# Nanobody mutations against an HD domain-containing protein

The target is an HD domain-containing protein from Acidobacteriota.

Target sequence: MALHHHGDVGEASYATVPHMVRIYSKLGVFDWHAFAIVACIELCRGERDNPPLPRWLEEDYSRAIHELAETGISQFLQLKDVEDVRAVLSILAIAKGARLHAKFLLEFTDDELLELESKL

Starting nanobody, numbered sequentially along the chain: QVQLQESGGGLVQAGGSLRLSCAASGRTLSTHSMGWFRKAPGKEREFVAAIFRVTGVIYYADSVKGRFAFSRDNAKNTVYLQMNSLKPEDTAVYYCVALFFGRGSVRSPGAYDYWGQGTQVTVSS

Predicted starting complex, target first:
Amino acid sequence: MALHHHGDVGEASYATVPHMVRIYSKLGVFDWHAFAIVACIELCRGERDNPPLPRWLEEDYSRAIHELAETGISQFLQLKDVEDVRAVLSILAIAKGARLHAKFLLEFTDDELLELESKL
Amino acid sequence: QVQLQESGGGLVQAGGSLRLSCAASGRTLSTHSMGWFRKAPGKEREFVAAIFRVTGVIYYADSVKGRFAFSRDNAKNTVYLQMNSLKPEDTAVYYCVALFFGRGSVRSPGAYDYWGQGTQVTVSS
């Protein structure tokens, strides 16, 4: 099953986060999709049409995000691609509550950030 | 796999309006930034507009700002391009495109993994 099918944002998507993190923590190799998809689910969770995180899932969901952040830290200095760096930084920002920074880290290339900057 | 189907093209007089639609397969709008490119005879593919998946930011080409409006309807898994004040130079095949969020620049045609088949827009003078 392609990982982008697991990227839907809703209660089913929230419930898959601990499972995805558990699976990826066992791989032993870096996987951009694990970071990007979890970041997207969390950053979109507050959108108007998306349901709230269920109470029964709160602890496992939060733990999964922090576990993914720890995995990202362990591999961070060995990353070569800017997109990989941005995805890990986005998860770290999420884990520390810096959500707006996490959105920008996840989604914008350098040129796109320069374009935004030019409009300030 | 992502499949994109455009509709709404046609012939219109200068100054007129058209609304393009792009129906996306599956849950594409949940995981992709969406955009529109166009190709006129003798010209390279030109960026028209894109909406970023996570931030919701919309970029327009300078040539269409103020005349075109990009929108999406997540419930219908569809994006729209409302084209107003059309000019003969807007004549082109318009392509709906999808880019997995964070995987490249929305203005770059080479970044997009998925392209629709295109819909012809012809603006007569």

Every structure here, and every gain, loss or lack of change in affinity, is a computed estimate rather than a measurement.

## Positions 59 and 103 in CDR2 and CDR3

What does phenylalanine in place of the binder's Tyr59 do?

It is expected to enhance affinity. Tyrosine lies against the target's Glu112, Glu115 and Leu116 and hydrogen-bonds to the Glu112 backbone. Phenylalanine gives up that bond but keeps the same neighbours, suggesting that the ring matters more than the hydroxyl. This candidate becomes the parent, the design on which further mutations are made.

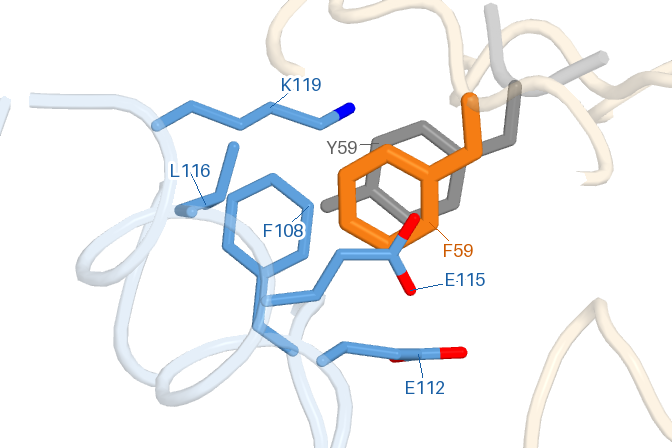
Phenylalanine in place of Tyr59 near the target's Glu112, Glu115 and Leu116, with the old side chain gray, the new one orange and target residues blue. The close-ups each come from a single predicted structure, whose polar contacts are dashed; some don't hold up in repeat predictions, and the text doesn't count them.

How does the parent respond to tyrosine in place of its Arg103?

This mutation is expected to reduce affinity sharply. Arginine rests against the target's Trp32 and forms salt bridges with Asp81, Glu83 and Asp84, which a neutral tyrosine cannot do. The candidate has no reliable modelled pose, so its contacts are unknown, and it is dropped.

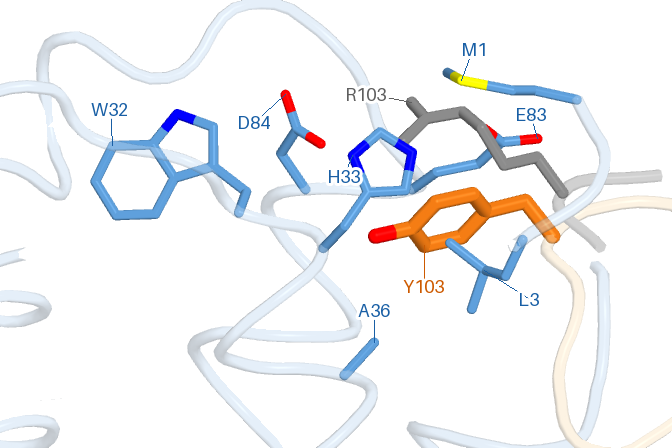
Tyrosine in place of Arg103, with the target's Trp32, Glu83 and Asp84.

And phenylalanine in place of Arg103?

It is expected to hurt, though less severely. The ring meets the target's His33 and Ala36, but the salt bridges disappear. Nonpolar contact seems a poor exchange for charge pairing at this acidic patch, and arginine stays.

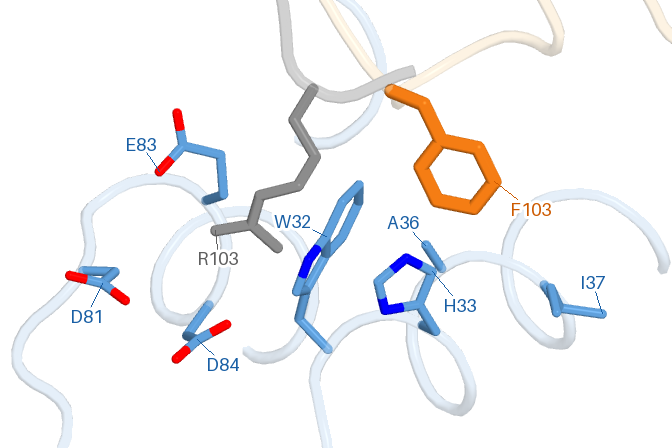
Phenylalanine in place of Arg103, with the target's His33, Ala36 and Glu83.

## CDR1 and the neighbouring CDR2

What follows from asparagine in place of the binder's Ser33, together with isoleucine in place of Val54?

The pair is expected to help. Position 33 only grazes the target's Glu107, before and after. Isoleucine keeps valine's contacts with the target's Leu43, Lys103 and Glu107, including a backbone hydrogen bond to Glu107, and also reaches Cys40 and Leu106. The binder's Phe100 gains contact with the target's His33. Fuller hydrophobic packing at 54 is a plausible reason, although neither mutation is tested alone. Both carry forward.

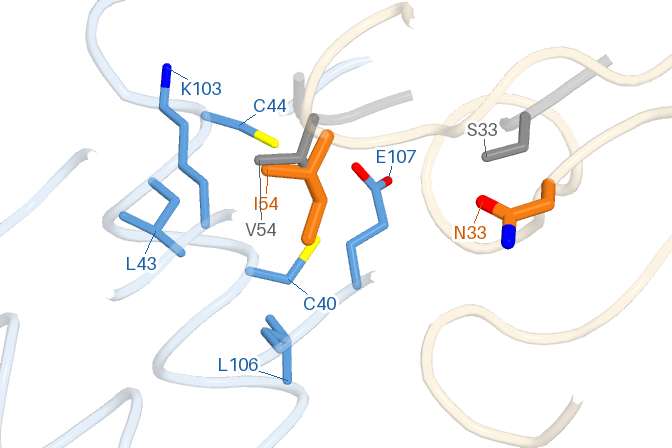
Isoleucine in place of Val54 and asparagine in place of Ser33, with the target's Cys40, Leu43 and Glu107.

What is the effect of tyrosine in place of the binder's Ser30?

Affinity is expected to be enhanced. Serine touches the target's Asp8 and hydrogen-bonds to the Gly7 backbone. Tyrosine loses that bond but spreads across Asp8, Val9, Cys40 and Ile41, while the binder's Val106 gains contact with the target's Glu112. Covering this largely nonpolar patch probably outweighs the lost bond. The candidate is the new parent.

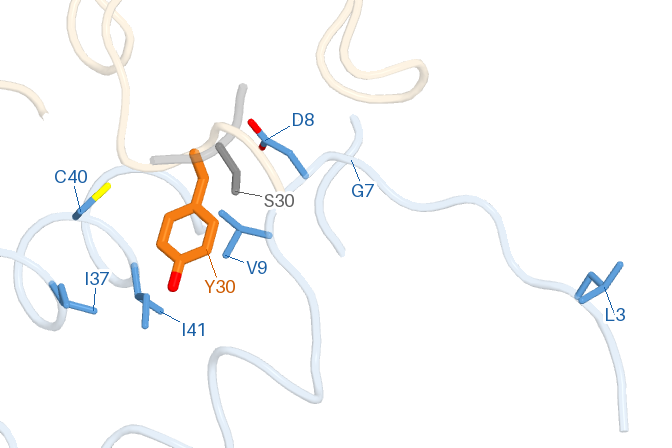
Tyrosine in place of Ser30, with the target's Asp8, Val9, Cys40 and Ile41.

In this background, how does tyrosine in place of Phe59 fare?

The reversal is expected to reduce affinity. The hydrogen bond to the target's Glu112 backbone returns, but the ring trades contact with Leu116 for Lys119. Since the earlier tyrosine did touch Leu116, that loss cannot explain both comparisons. Perhaps the hydroxyl's bond does not repay the cost of shedding water. Phenylalanine remains.

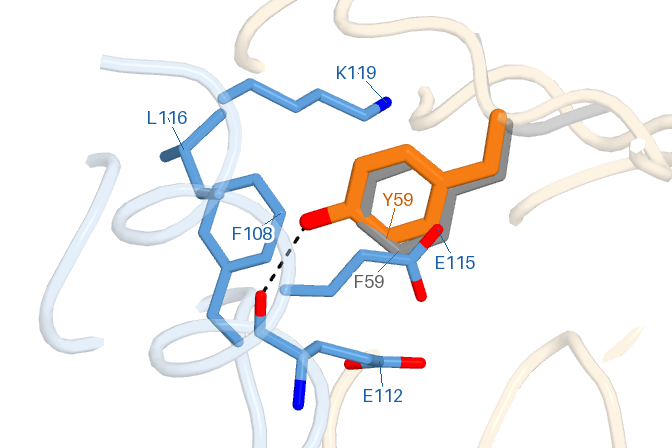
Tyrosine in place of Phe59, with the target's Glu112, Leu116 and Lys119.

## Across the three loops

What happens when the binder has alanine in place of Asn33, arginine in place of Phe59 and glycine in place of Phe100?

Together they are expected to hurt badly. Ala33 makes no lasting contact, and Gly100 abandons the target's Trp32, His33 and Ile37. Arg59 exchanges the ring's packing for a salt bridge to the target's Glu115, but sits near the similarly charged Lys119. The pose moves, taking the binder's Tyr30 off the target's Asp8, Val9 and Cys40 and onto Ile37. Removing two aromatic side chains may be the cause, though the blame cannot be divided. The parent stands.

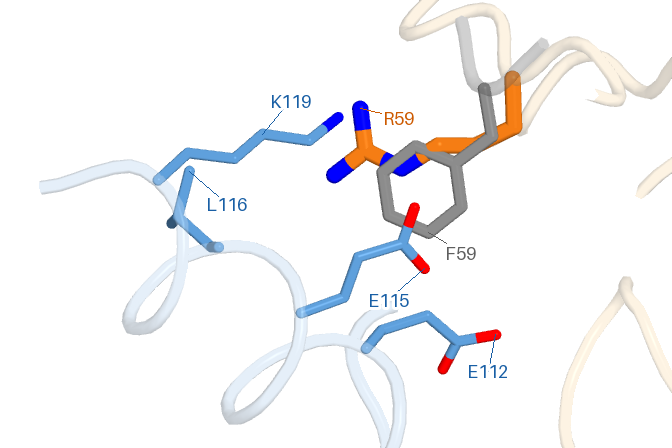
Arginine in place of Phe59, with the target's Glu115, Leu116 and Lys119.

What about aspartate in place of the binder's Leu29, proline in place of Val57 and glutamate in place of Ser105?

This set is expected to reduce affinity greatly, and it yields no dependable pose. In the parent, Leu29 has no stable target contact, Val57 leans on the target's Phe108, and Ser105 skims Thr109 and Glu112. Proline might distort CDR2, or aspartate might unsettle CDR1, but the contacts cannot tell us. None is kept.

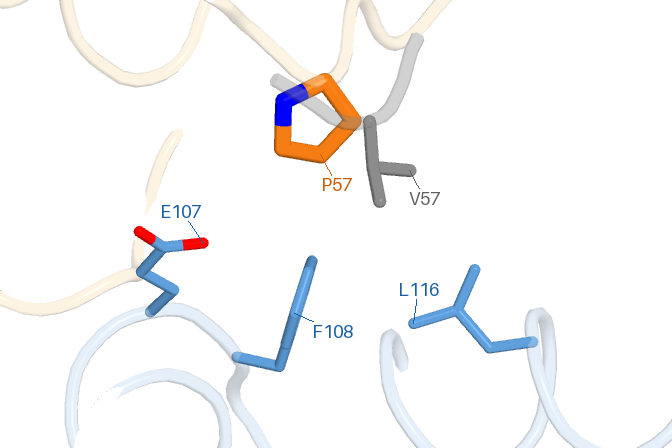
Proline in place of Val57, with the target's Glu107, Phe108 and Leu116.

How does CDR3 take methionine in place of Phe101, aspartate in place of Ser105 and alanine in place of Pro109?

The combination is expected to enhance affinity. Methionine retains the target's Cys40 and Leu106 but loses Ala36. Asp105 presses against the target's Glu112, with its negative charge close to both that residue and Asp111. Position 109 has no steady contact either way. The binder's Arg107 gains a hydrogen bond to the target's Asp111 backbone, while Ile54 and Thr55 lose the target's Leu106 and Lys103, respectively. These mixed changes do not readily explain the gain. All three mutations enter the parent.

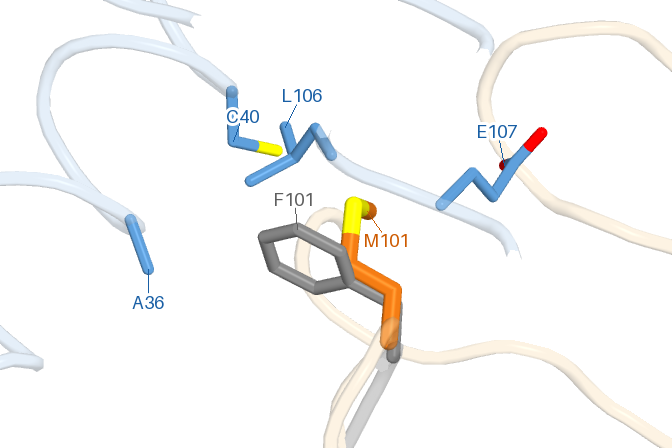
Methionine in place of Phe101, with the target's Ala36, Cys40 and Leu106.

What does lysine in place of the binder's Tyr30 bring?

It is expected to hurt. Where tyrosine covers the target's Asp8, Val9, Cys40 and Ile41, lysine only brushes Val9, Cys40 and Asn50. The binder's Arg53 also loses its salt bridge to Asp8. A flexible, charged side chain seems unable to replace the broad ring, so tyrosine stays.

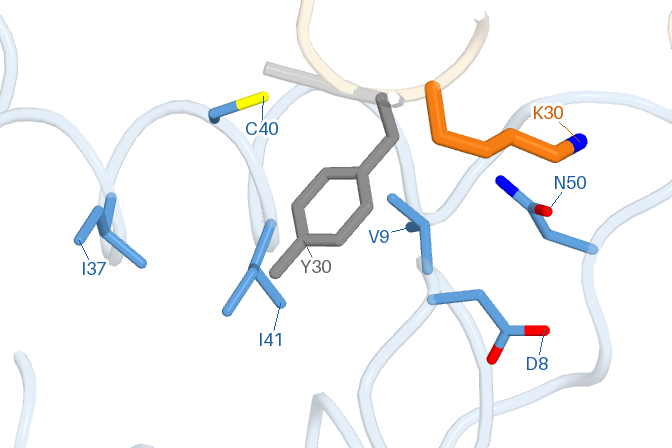
Lysine in place of Tyr30, with the target's Asp8, Val9, Cys40 and Asn50.

How does a candidate fare with lysine in place of Thr55, tryptophan in place of Phe59 and leucine in place of Phe100?

Affinity is expected to be much reduced, and no trustworthy pose emerges. The parent's Thr55 touches the target's Phe104 and Phe108 and hydrogen-bonds to Glu107, a snug arrangement that a long lysine may disrupt. Tryptophan could crowd the target's Leu116, and leucine offers Trp32 and His33 no ring. Any of these could contribute, and the candidate is discarded.

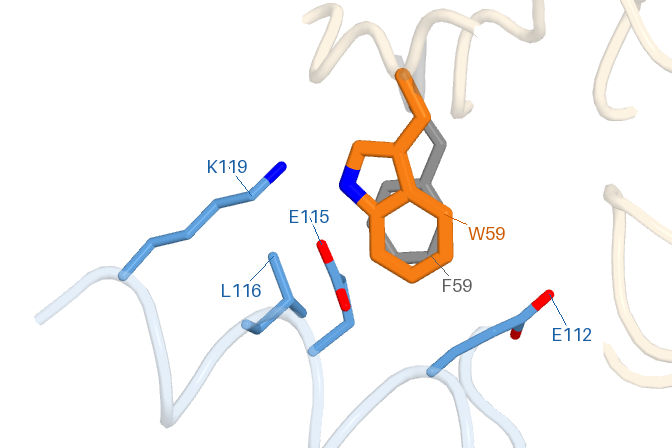
Tryptophan in place of Phe59, with the target's Glu112, Glu115 and Leu116.

## Around the target's acidic patches

With the present parent, what does tyrosine in place of Arg103 do?

It is expected to hurt, although less than in the earlier background. Arginine contacts the target's Trp32 and pairs with Glu83. Tyrosine touches His33 and Glu83 and hydrogen-bonds to Asp84, while the binder's Phe100 loses the target's Trp32. A neutral hydrogen bond apparently does not replace the salt bridge, and arginine is retained.

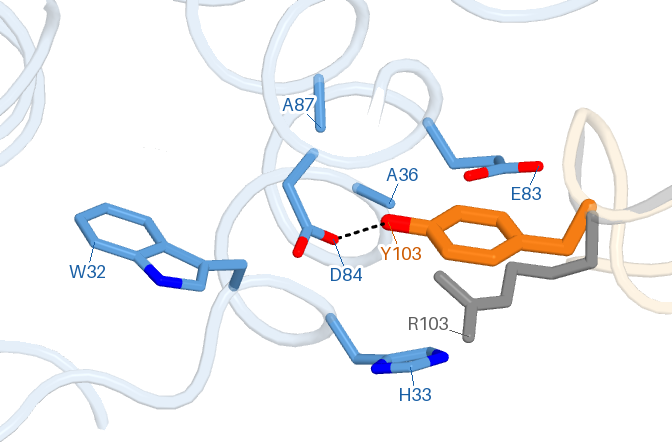
Tyrosine in place of Arg103, with the target's His33, Glu83 and Asp84.

What comes of aspartate in place of the binder's Tyr30, with leucine in place of Arg103?

The two are expected to reduce affinity steeply. Aspartate makes only glancing contact with the target's Gly7 and Cys40, and the binder's Thr28, Arg53 and Asn74 all lose the target's Asp8. Leucine still meets the target's Trp32 but cannot pair with Glu83. Lost packing and lost charge pairing probably both count. The parent is unchanged.

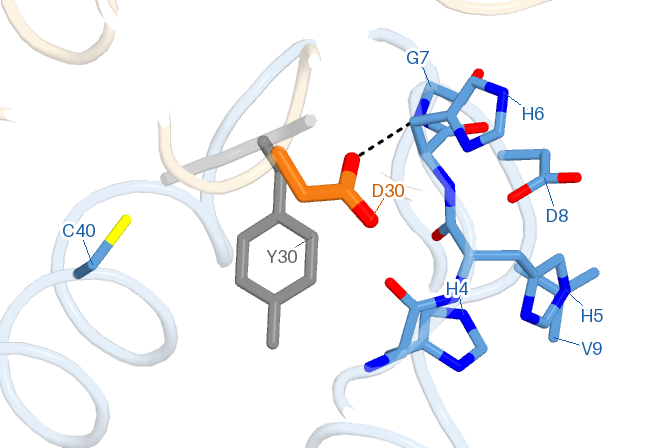
Aspartate in place of Tyr30, with the target's Gly7, Asp8 and Cys40.

What if the binder carries serine in place of Ile54, threonine in place of Phe59 and valine in place of Arg107?

This is expected to hurt a great deal, with no credible pose to inspect. Smaller side chains would presumably leave gaps at the target's Leu43 and Leu116, and valine cannot reproduce arginine's salt bridge to the target's Glu115. Their separate costs are unknown, and none carries forward.

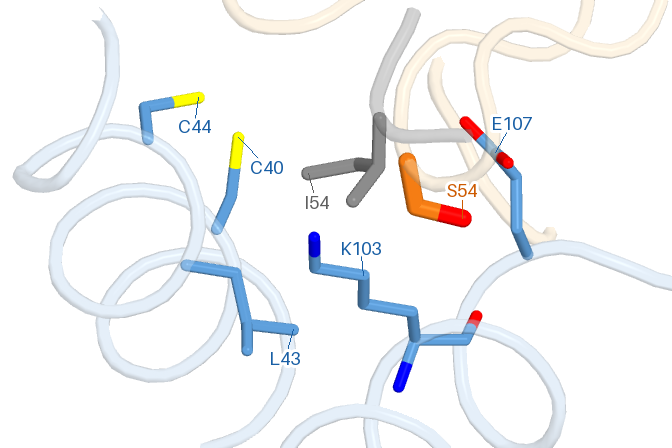
Serine in place of Ile54, laid onto the parent's pose, with the target's Cys40, Leu43 and Lys103.

What results from glutamate in place of the binder's Arg53, alongside threonine in place of Phe59?

The pair is expected to reduce affinity heavily. Arginine forms salt bridges with the target's Asp8 and Glu47 and touches Cys44. Glutamate pairs with the target's Arg48 instead, keeping the backbone hydrogen bond to Glu107. Thr59 loses all steady contact. The new salt bridge seemingly cannot cover the combined losses, so the parent is kept.

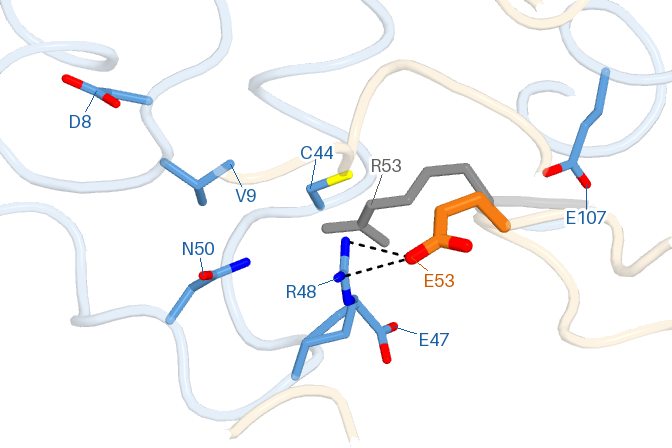
Glutamate in place of Arg53, with the target's Asp8, Glu47 and Arg48.

## The whole interface

The best design carries Tyr30, Asn33, Ile54, Phe59, Met101, Asp105 and Ala109. Its interface is confidently modelled, and its affinity is expected to be greatly enhanced over the start.

Final sequence: QVQLQESGGGLVQAGGSLRLSCAASGRTLYTHNMGWFRKAPGKEREFVAAIFRITGVIFYADSVKGRFAFSRDNAKNTVYLQMNSLKPEDTAVYYCVALFMGRGDVRSAGAYDYWGQGTQVTVSS

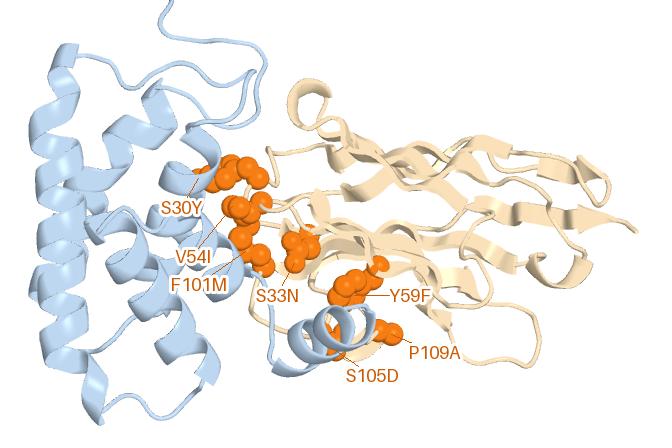
The final complex, with the target pale blue, the binder pale orange and side chains that differ from the start as orange spheres.

The predictions favor a binder that covers the target's nonpolar patches: tyrosine at 30 over Val9, Cys40 and Ile41, and phenylalanine rather than tyrosine at 59 beside Leu116. They also favor arginine at 103, facing the target's Glu83.

With support only from combined mutations, they favor hydrophobic side chains at binder positions 54 and 101 around the target's Cys40, and an aromatic ring at 100 against Trp32 and His33. The same caution applies to threonine at 55, bonded to the target's Glu107, and to arginines at 53 and 107, paired with Asp8 and Glu47 and with Glu115, respectively.

The predictions argue against charged residues at 30, neutral replacements at 103, and combinations that strip away these rings and salt bridges.